# Substitutions in a minibinder against a Bradyrhizobium PDZ domain-containing protein

The target was a PDZ domain-containing protein from an unclassified Bradyrhizobium.

Target sequence: MPTPGIAIVAASEAVAARLGTEGLIVVRTAPGSPAERAGIRGVDLSSGTLGDVITAADGKLVRRLSDLTDRIEQIGIGKPVRLSLRCEGGARDADVDIGRAH

Starting binder sequence: SLLNNPAYGPGGKGMSEMWGAEEFEKYRERLSEKAFRLIRKIDRLWEEEDYEEAARVLEELEEEVKDDPELMDFVEPPTTLVKLMVIRRRRAEQ

The two are predicted to dock like this:
């Protein structure tokens, strides 16, 4: 079930440890979603690469999926959440609008 | 064996990293006995780094839960990561 509001499918931090990383591995984003529009990338099986790993939301460490979803619920629709992301090329932040019915 | 040890159950010590304790507890009462056994088998295969067999057993698990979209979403992240590990291992062998 994709996360409400930003529409990502992520693996928990516990799974990320086998891959030598910390945080939520983005598995995929929903087409047309706020996460996709913000440039967040999931696993690419064709190239055998991880995409982004979410390490924090609004500066608070994210270790479990509930850490992310709780923050999104606190912020509410129509506002951004700032995700801290790590990928092979380094770390970055992305502002992701929390979606809703327009 | 570890599988028969009460302390090595879904809610205890040794919970497989690929399922996440919180996510597994959310869905455990909706899993058939067969689905539960497949999950435990996948846990062993993941720990043994037998990713190709883990991928095959994950296909069987998907078939078992295919009619429940929430269970399919629950199974998707581990399936994708096991497939990634298969691809990476094959490339490392070339």
């Amino acid at each position: 079930m994709p996360t409400p509001g930003i529409a990502i499918v992520a693996a928990s931090e516990a799974v990320a440890a086998r891959l030598g990383t910390e945080g939520l591995i983005v598995v995929r984003t929903a087409p047309g979603s706020p996460a996709e529009r913000a440039g967040i990338r999931g696993v690419d099986l064709s190239s055998g690469t991880l995409g982004d790993v979410i390490t924090a939301a609004d500066g608070k460490l994210v270790r479990r999926l509930s850490d992310l979803t709780d923050r999104i619920e606190q912020i509410g629709i129509g506002k951004p959440v700032r995700l801290s992301l790590r990928c092979e090329g380094g770390a970055r932040d992305a502002d992701v609008d929390i979606g809703r019915a327009h | 064996s570890l599988l028969n040890n009460p302390a090595y159950g879904p809610g205890g010590k040794g919970m497989s990293e690929m399922w996440g304790a919180e996510e597994f507890e959310k869905y455990r009462e909706r899993l058939s006995e067969k689905a539960f056994r497949l999950i435990r088998k996948i846990d062993r295969l993941w720990e043994e780094e037998d990713y190709e067999e883990a991928a095959r057993v994950l296909e069987e698990l998907e078939e078992e839960v295919k009619d429940d979209p929430e269970l399919m979403d629950f199974v998707e992240p581990p399936t994708t990561l096991v497939k990634l590990m298969v691809i990476r291992r094959r490339r490392a062998e070339q």

All structures here were computed rather than measured, so every effect on binding is a prediction.

## Round 1: Arg88Glu

Arg88Glu was predicted to impair binding, and the starting design remained the reference, the best design so far. In the binder's helix 4, Arg88 had grazed target Leu19, Gly48 and Leu50, whereas glutamate made no lasting contact. Binder Ile87 and Arg91 gained contacts with target Gly48, but binder Leu81 came off target Ile25. A shorter, acidic side chain probably suited this largely nonpolar edge less well.

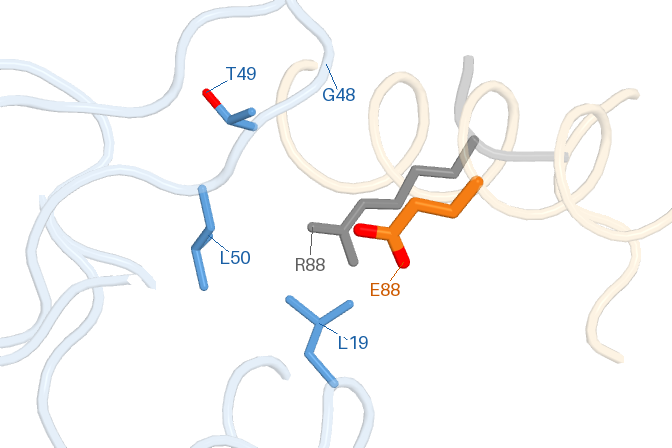
Arg88Glu, with the old side chain in gray, the new one in orange, and target Leu19, Gly48, Thr49 and Leu50 in blue. In every panel, a dashed line is a polar contact in that particular model; the text goes by what most predictions agree on, which may be fewer bonds.

## Round 2: Glu17Asn and Leu81Met

With Glu17Asn and Leu81Met, computed binding went up, and the pair entered the reference. In helix 4, Met81 kept leucine's contacts with target Val15 and Ile25 and added Ala11 and Leu19. Binder loop residue 17 gave up packing on target Val15, while it and neighboring Met18 formed backbone hydrogen bonds to target Ser12. Flexible methionine may have fitted the hydrophobic surface better, but its effect could not be separated from the loop's.

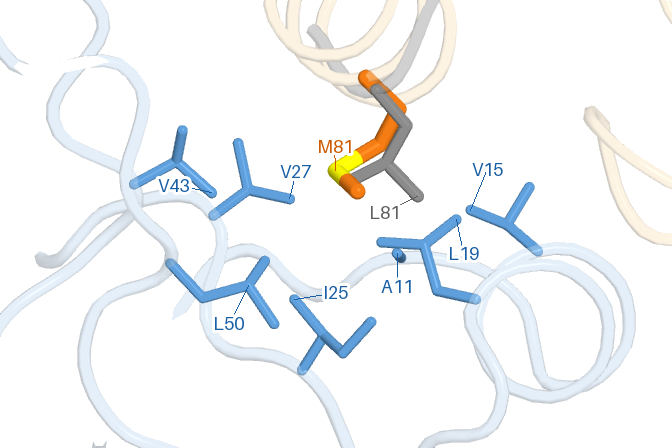
Leu81Met among target Ala11, Val15, Leu19, Ile25 and Val27.

## Round 3: Glu76Asp

Glu76Asp left computed binding about the same and was not kept. The shorter acid in helix 4 retained the salt bridge to target Arg28 but no longer packed against it. Binder Asp73 also paired with that arginine, while binder Glu47 lost its salt bridge to target Arg18. These changes may have offset each other.

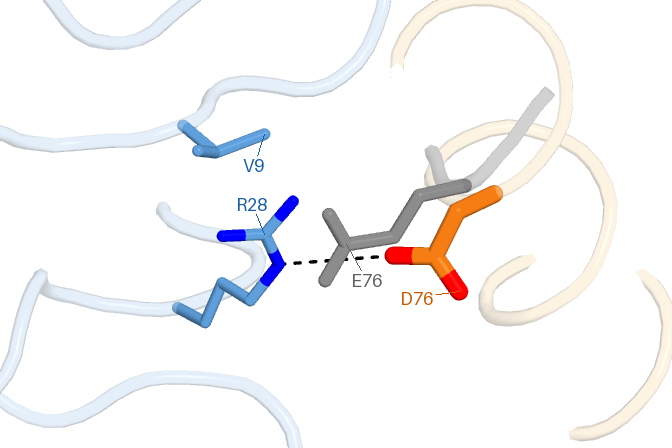
Glu76Asp beside target Val9 and Arg28.

## Round 4: Glu23Arg

The predicted effect of Glu23Arg was neutral, so the reference stood. Glu23, in the binder's helix 1, had only brushed target Met1, and arginine found no stable partner. Tolerance of a charge reversal suggested that this position contributed little.

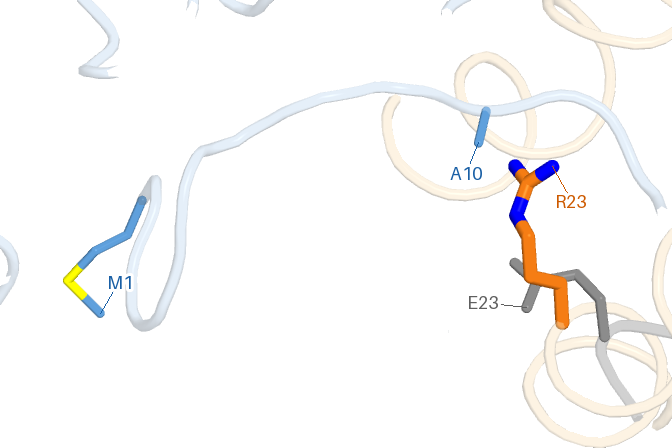
Glu23Arg with target Met1 and Ala10.

## Round 5: Glu23Arg and Met81Pro

The design carrying Glu23Arg and Met81Pro was predicted to bind worse and was set aside. Binder Arg23 again had no lasting contact. Pro81 lay against target Val15 and Val27, without methionine's contacts to Ala11, Leu19 and Ile25. Since Glu23Arg alone had been neutral, proline was the likely cause: it has little reach and lacks the backbone amide hydrogen that supports a helix.

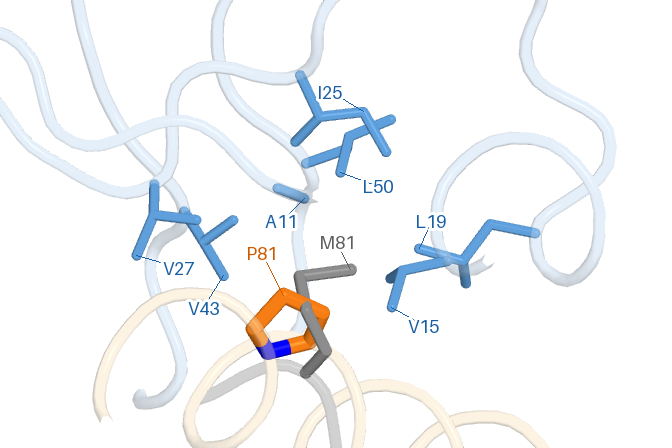
Met81Pro facing target Ala11, Val15, Leu19, Ile25 and Val27.

## Round 6: Glu47Trp and Met85Gly

Together, Glu47Trp and Met85Gly made no clear difference to predicted binding, and neither was retained. In helix 2, Trp47 replaced the salt bridge to target Arg18 with packing and a backbone hydrogen bond, and binder Glu49 took over the charge pairing. In helix 4, Gly85 lost methionine's contact with target Leu19, which binder Trp46 now touched. Other residues therefore seemed to compensate, though a gain from one substitution could have hidden a loss from the other.

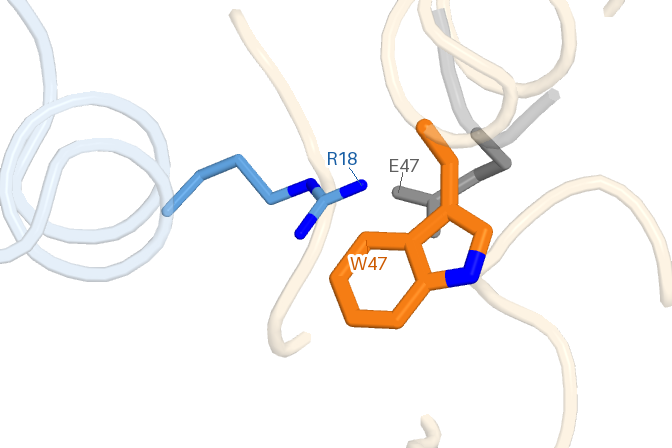
Glu47Trp next to target Arg18.

## Round 7: Gly20Arg, Leu84Glu and Arg88Ala

Gly20Arg, Leu84Glu and Arg88Ala were predicted to impair binding severely, leaving the reference unchanged. The binder could not be placed reliably on the target, so its new contacts were unknown. Previously, its Leu84 had rested against target Val43, Gly48, Thr49 and Leu50, while its loop residue Gly20 and helical Arg88 had made only glancing contacts. A charge facing that largely nonpolar patch was a plausible cause, although no substitution was isolated.

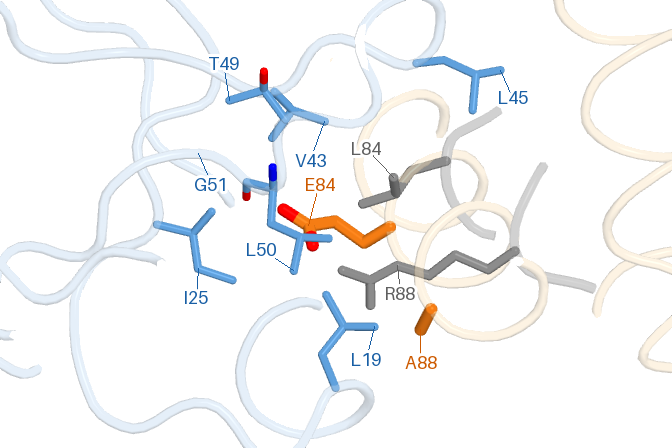
Leu84Glu and Arg88Ala with target Leu19, Ile25, Val43, Leu45, Thr49 and Leu50.

## Round 8: Met18Ala

Computed binding went down with Met18Ala, which was discarded. Met18 in the binder's loop had made a backbone hydrogen bond to target Ser12, whereas alanine only skimmed Ser12 and Val15. Alanine has the same backbone groups, so the larger side chain may have helped hold the loop where that bond could form.

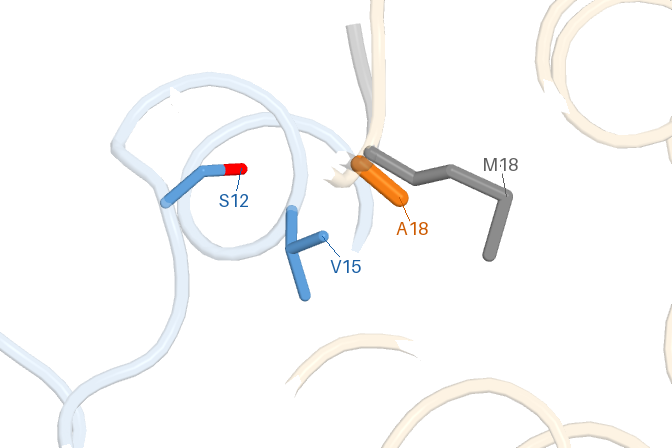
Met18Ala near target Ser12 and Val15.

## Round 9: Leu84Ser

Leu84Ser had a negative predicted effect and was not carried forward. Serine kept the contact with target Gly48 but lost Val43, Thr49 and Leu50, and binder Arg91 lost its hydrogen bond to the backbone of target Ser47. New packing by binder Met18 and Ile87 did not make up the difference. This single substitution suggested that the patch favored a larger, hydrophobic side chain on helix 4.

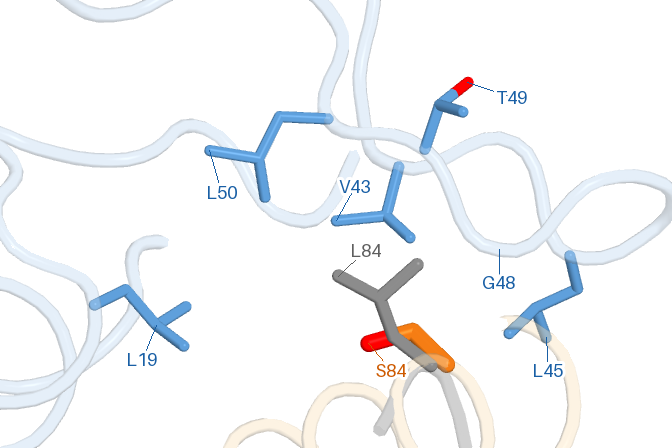
Leu84Ser opposite target Val43, Gly48, Thr49 and Leu50.

## Round 10: Asn17Glu, Pro69Lys and Met81Leu

With Asn17Glu, Pro69Lys and Met81Leu, the design was predicted to bind worse, and the reference held. This amounted to the starting sequence plus Lys69, which, like the proline it replaced in helix 4, had no persistent target contact. Binder Glu17 kept the backbone hydrogen bond to target Ser12 and touched Ala14, while binder Leu81 lacked methionine's contact with target Leu19. The result agreed with round 2, again without isolating position 81.

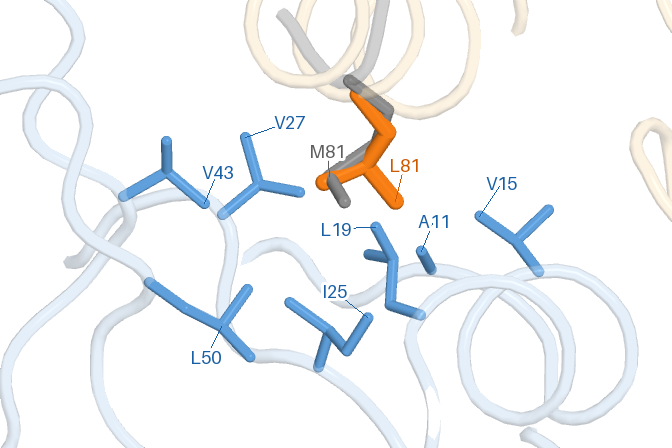
Met81Leu among target Ala11, Val15, Leu19 and Ile25.

## Round 11: Trp19Met, Glu47His and Asp73Leu

Trp19Met, Glu47His and Asp73Leu were predicted to improve binding, and all three joined the reference. In helix 4, Leu73 packed against target Pro2 as well as Met1, which aspartate had already touched. In the binder's loop, Met19 grazed target Ser12 where tryptophan had made no lasting contact, and binder Met18 gained packing on target Val15. His47 gave up the salt bridge to target Arg18 for a faint contact. Added nonpolar packing may have outweighed that loss, but the gain belonged to the set as a whole.

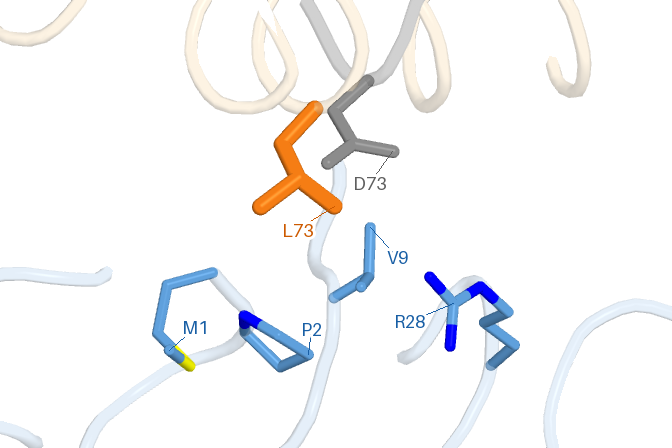
Asp73Leu with target Met1, Pro2, Val9 and Arg28.

## Round 12: Leu31Phe, Ala55Glu and Met81Leu

The predicted effect of Leu31Phe, Ala55Glu and Met81Leu was negative, so none was kept. Binder positions 31, in a loop, and 55, in helix 3, had no stable target contact before or after. In the current reference, Met81 touched target Ala11, Val15, Ile25 and Val27. Leucine exchanged the last two for Leu19, and binder Leu84 came off target Val43. Methionine again appeared preferable, though evidently not just for reaching target Leu19, and the other substitutions could have affected the binder's fold.

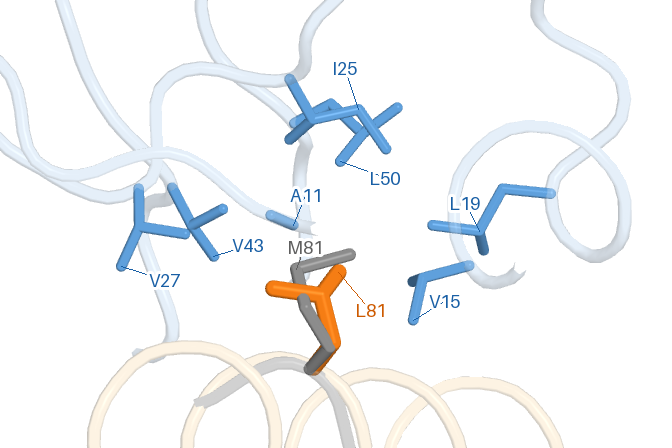
Met81Leu facing target Ala11, Val15, Leu19, Ile25, Val27 and Val43.

## Round 13: Met81Phe and Arg91Pro

Computed binding went down sharply with Met81Phe and Arg91Pro, and the pair was dropped. Phe81 kept methionine's partners and added target Leu19 and Val43, but binder Leu84 lost target Val43, Thr49 and Leu50. Pro91 removed the hydrogen bond to the backbone of target Ser47. The aromatic ring may have crowded its neighbor, or proline may have distorted the end of helix 4. Broader contact at one position did not ensure a better design.

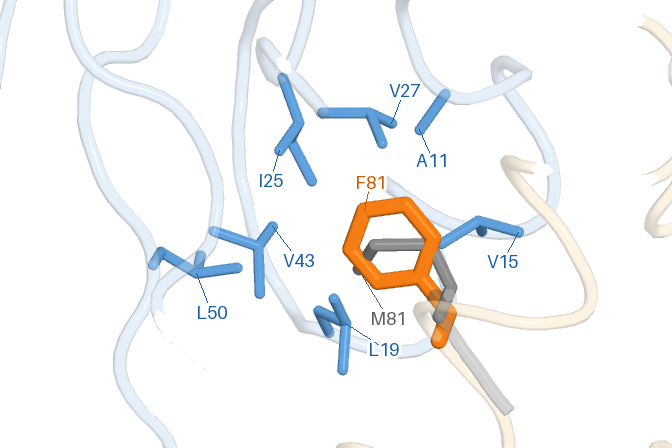
Met81Phe among target Ala11, Val15, Leu19, Ile25, Val27 and Val43.

## Round 14: Pro77Asp and Arg88Lys

The design with Pro77Asp and Arg88Lys was predicted to bind far worse and did not replace the reference. The binder sat differently on the target. Its Pro77 had lain against target Val9 and Ala10, whereas Asp77 hydrogen-bonded to target Ser12 and touched Val15. Binder Lys88 packed against target Leu50, which arginine had only brushed. A carboxylate may have been poorly tolerated against the nonpolar strand, though the lysine's share was unresolved.

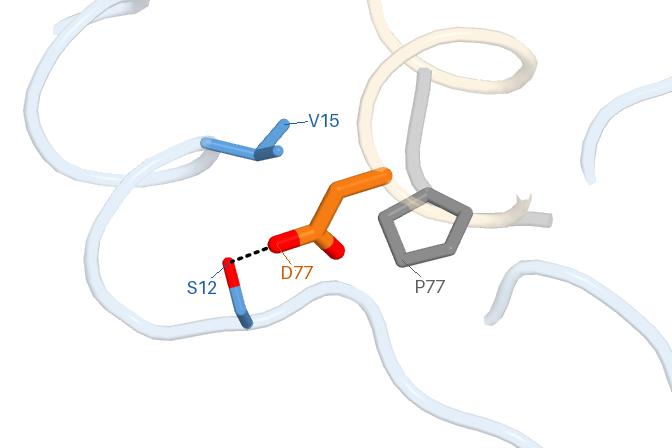
Pro77Asp with target Ser12 and Val15, the old binder overlaid on the new pose.

## Round 15: Met19Gly

Met19Gly was predicted to impair binding and was rejected. Binder Met19 had made only marginal contact with target Ser12, yet with glycine the binder shifted. Its Met18 lost both the backbone hydrogen bond to target Ser12 and the packing on Val15, and its Glu22 lost a hydrogen bond to target Ser66. Helix 4 gained contacts with target Val43 and Gly48 without rescuing the outcome. Glycine's backbone freedom may have loosened the loop.

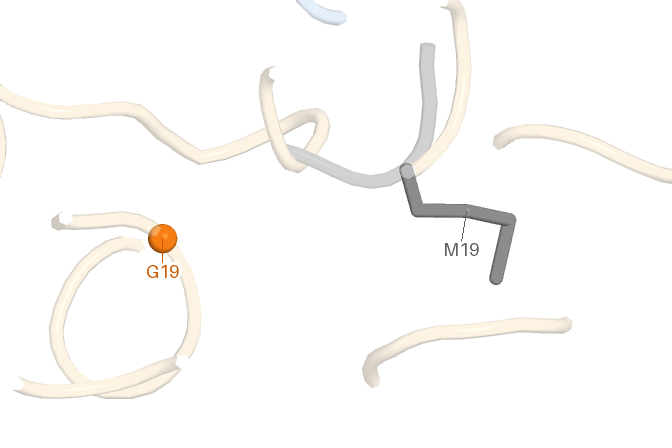
Met19Gly with the old binder overlaid on the new pose and no target residue near enough to draw.

## Round 16: Pro77Gly

Pro77Gly had a positive predicted effect and became part of the reference. Proline's packing on target Val9 and Ala10 gave way to light contact with those residues and Val27. Binder Leu73 also lost target Met1, and binder Leu84 lost target Thr49 and Leu50 while keeping Val43 and Gly48. The contacts did not explain the gain. Removing proline may have relieved strain in helix 4 or crowding against the target's strand.

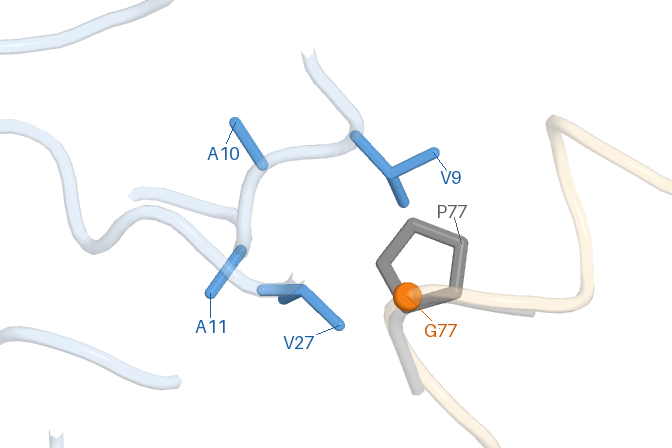
Pro77Gly opposite target Val9, Ala10, Ala11 and Val27.

## Round 17: Leu73Phe, Lys83Tyr and Leu84Val

Leu73Phe, Lys83Tyr and Leu84Val had a strongly negative predicted effect, and the reference stayed. Along helix 4, Phe73 packed on target His102, where leucine had skimmed Val9 and Arg28, and Tyr83 retained little of lysine's contact with target Leu45. Binder Val84 and Thr80 both lacked the earlier packing on target Val43. Valine is shorter than leucine and less favorable in a helix, which fitted the lesson of Leu84Ser, but either aromatic substitution could also have contributed.

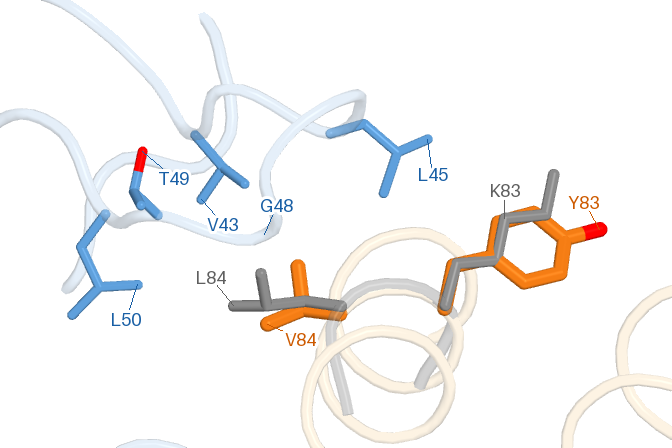
Leu84Val and Lys83Tyr beside target Val43, Leu45, Gly48, Thr49 and Leu50.

## Round 18: Met19Phe

Computed binding was essentially unchanged by Met19Phe, which was not adopted. Like methionine, phenylalanine only grazed target Ser12, and binder Arg91 gained a hydrogen bond to the backbone of target Ser46. Taken with Met19Gly, this suggested that having a side chain at this loop position mattered more than its exact shape.

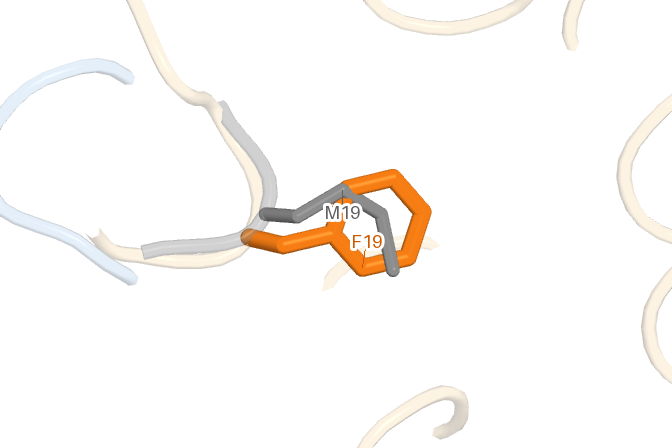
Met19Phe, with no target residue close enough to be shown.

## Round 19: Lys26Glu, Arg56Lys and Pro78His

With Lys26Glu, Arg56Lys and Pro78His, the design was predicted to bind much worse and was set aside. Binder positions 26 and 56, in helices 1 and 3, had no lasting target contact in either form. In helix 4, His78 brushed target Ala10, Ala11, Ser12 and Val15, which proline had not engaged. Binder Met81, Leu84 and Arg88 gained packing, while binder Glu76 lost its packing on target Arg28. These contacts did not account for so large a drop, though histidine may have crowded the interface.

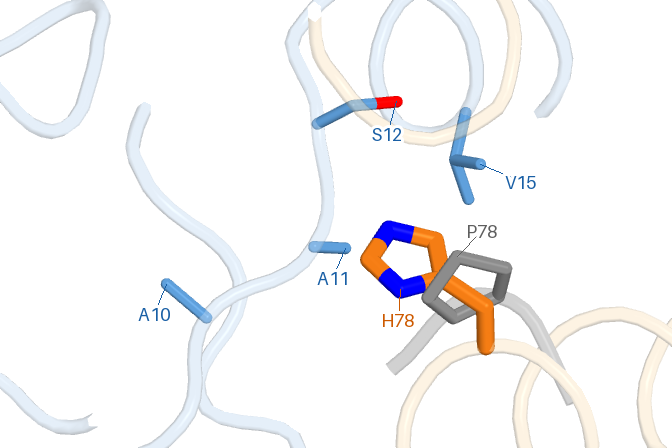
Pro78His near target Ala10, Ala11, Ser12 and Val15.

## The final design

The best design was the reference from round 16, which was predicted to bind far better than the start. It carried Glu17Asn, Trp19Met, Glu47His, Asp73Leu, Pro77Gly and Leu81Met.

Final binder sequence: SLLNNPAYGPGGKGMSNMMGAEEFEKYRERLSEKAFRLIRKIDRLWHEEDYEEAARVLEELEEEVKDDPELMLFVEGPTTMVKLMVIRRRRAEQ

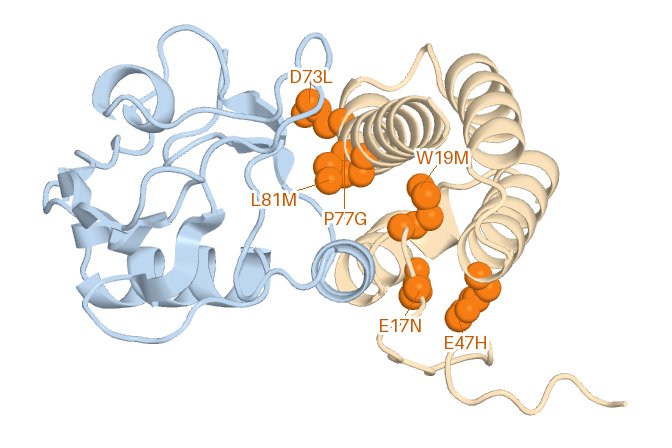
The whole final complex, with the target in pale blue, the binder in pale orange and the side chains that differ from the start as orange spheres.

## What this target wants from a binder

The predictions favored a largely nonpolar face on the binder's helix 4. Its Thr80 lay against target Val27, Val43 and Leu45, and its Met81 against target Ala11, Val15, Ile25 and Val27. Its Leu84 covered target Val43 and Gly48, its Met85 met target Leu19, and its Lys83 and Ile87 rested on target Leu45. Flexible, hydrophobic methionine was favored at 81, although it was always changed alongside other positions. Leucine was favored at 84, and computed binding fell whenever that position lost target Val43. At 77, glycine did better than proline.

Around this core, the favored design made polar contacts from binder Met18 to target Ser12 through a backbone hydrogen bond, from binder Glu22 to target Arg64 and Ser66, and from binder Trp46 and Tyr51 to target Arg18. Binder Glu76 paired with target Arg28, and binder Arg91 reached the backbone of target Ser47. Binder positions 22, 46, 51, 80 and 87 were never varied, so their roles rested on modeled contacts alone. Either acid served at 76, methionine did better than alanine at 18, and methionine or phenylalanine suited 19. Positions 23 and 47 appeared tolerant.

Single substitutions argued against serine at binder position 84, glutamate at 88, alanine at 18 and glycine at 19. With less certainty, combined substitutions argued against proline at 81 or 91, leucine or phenylalanine at 81, an acid at 77 or 84, valine at 84 and histidine at 78. Overall, the predictions favored a well-fitted hydrophobic helix face and a supported loop beside target Ser12 over simply adding contacts.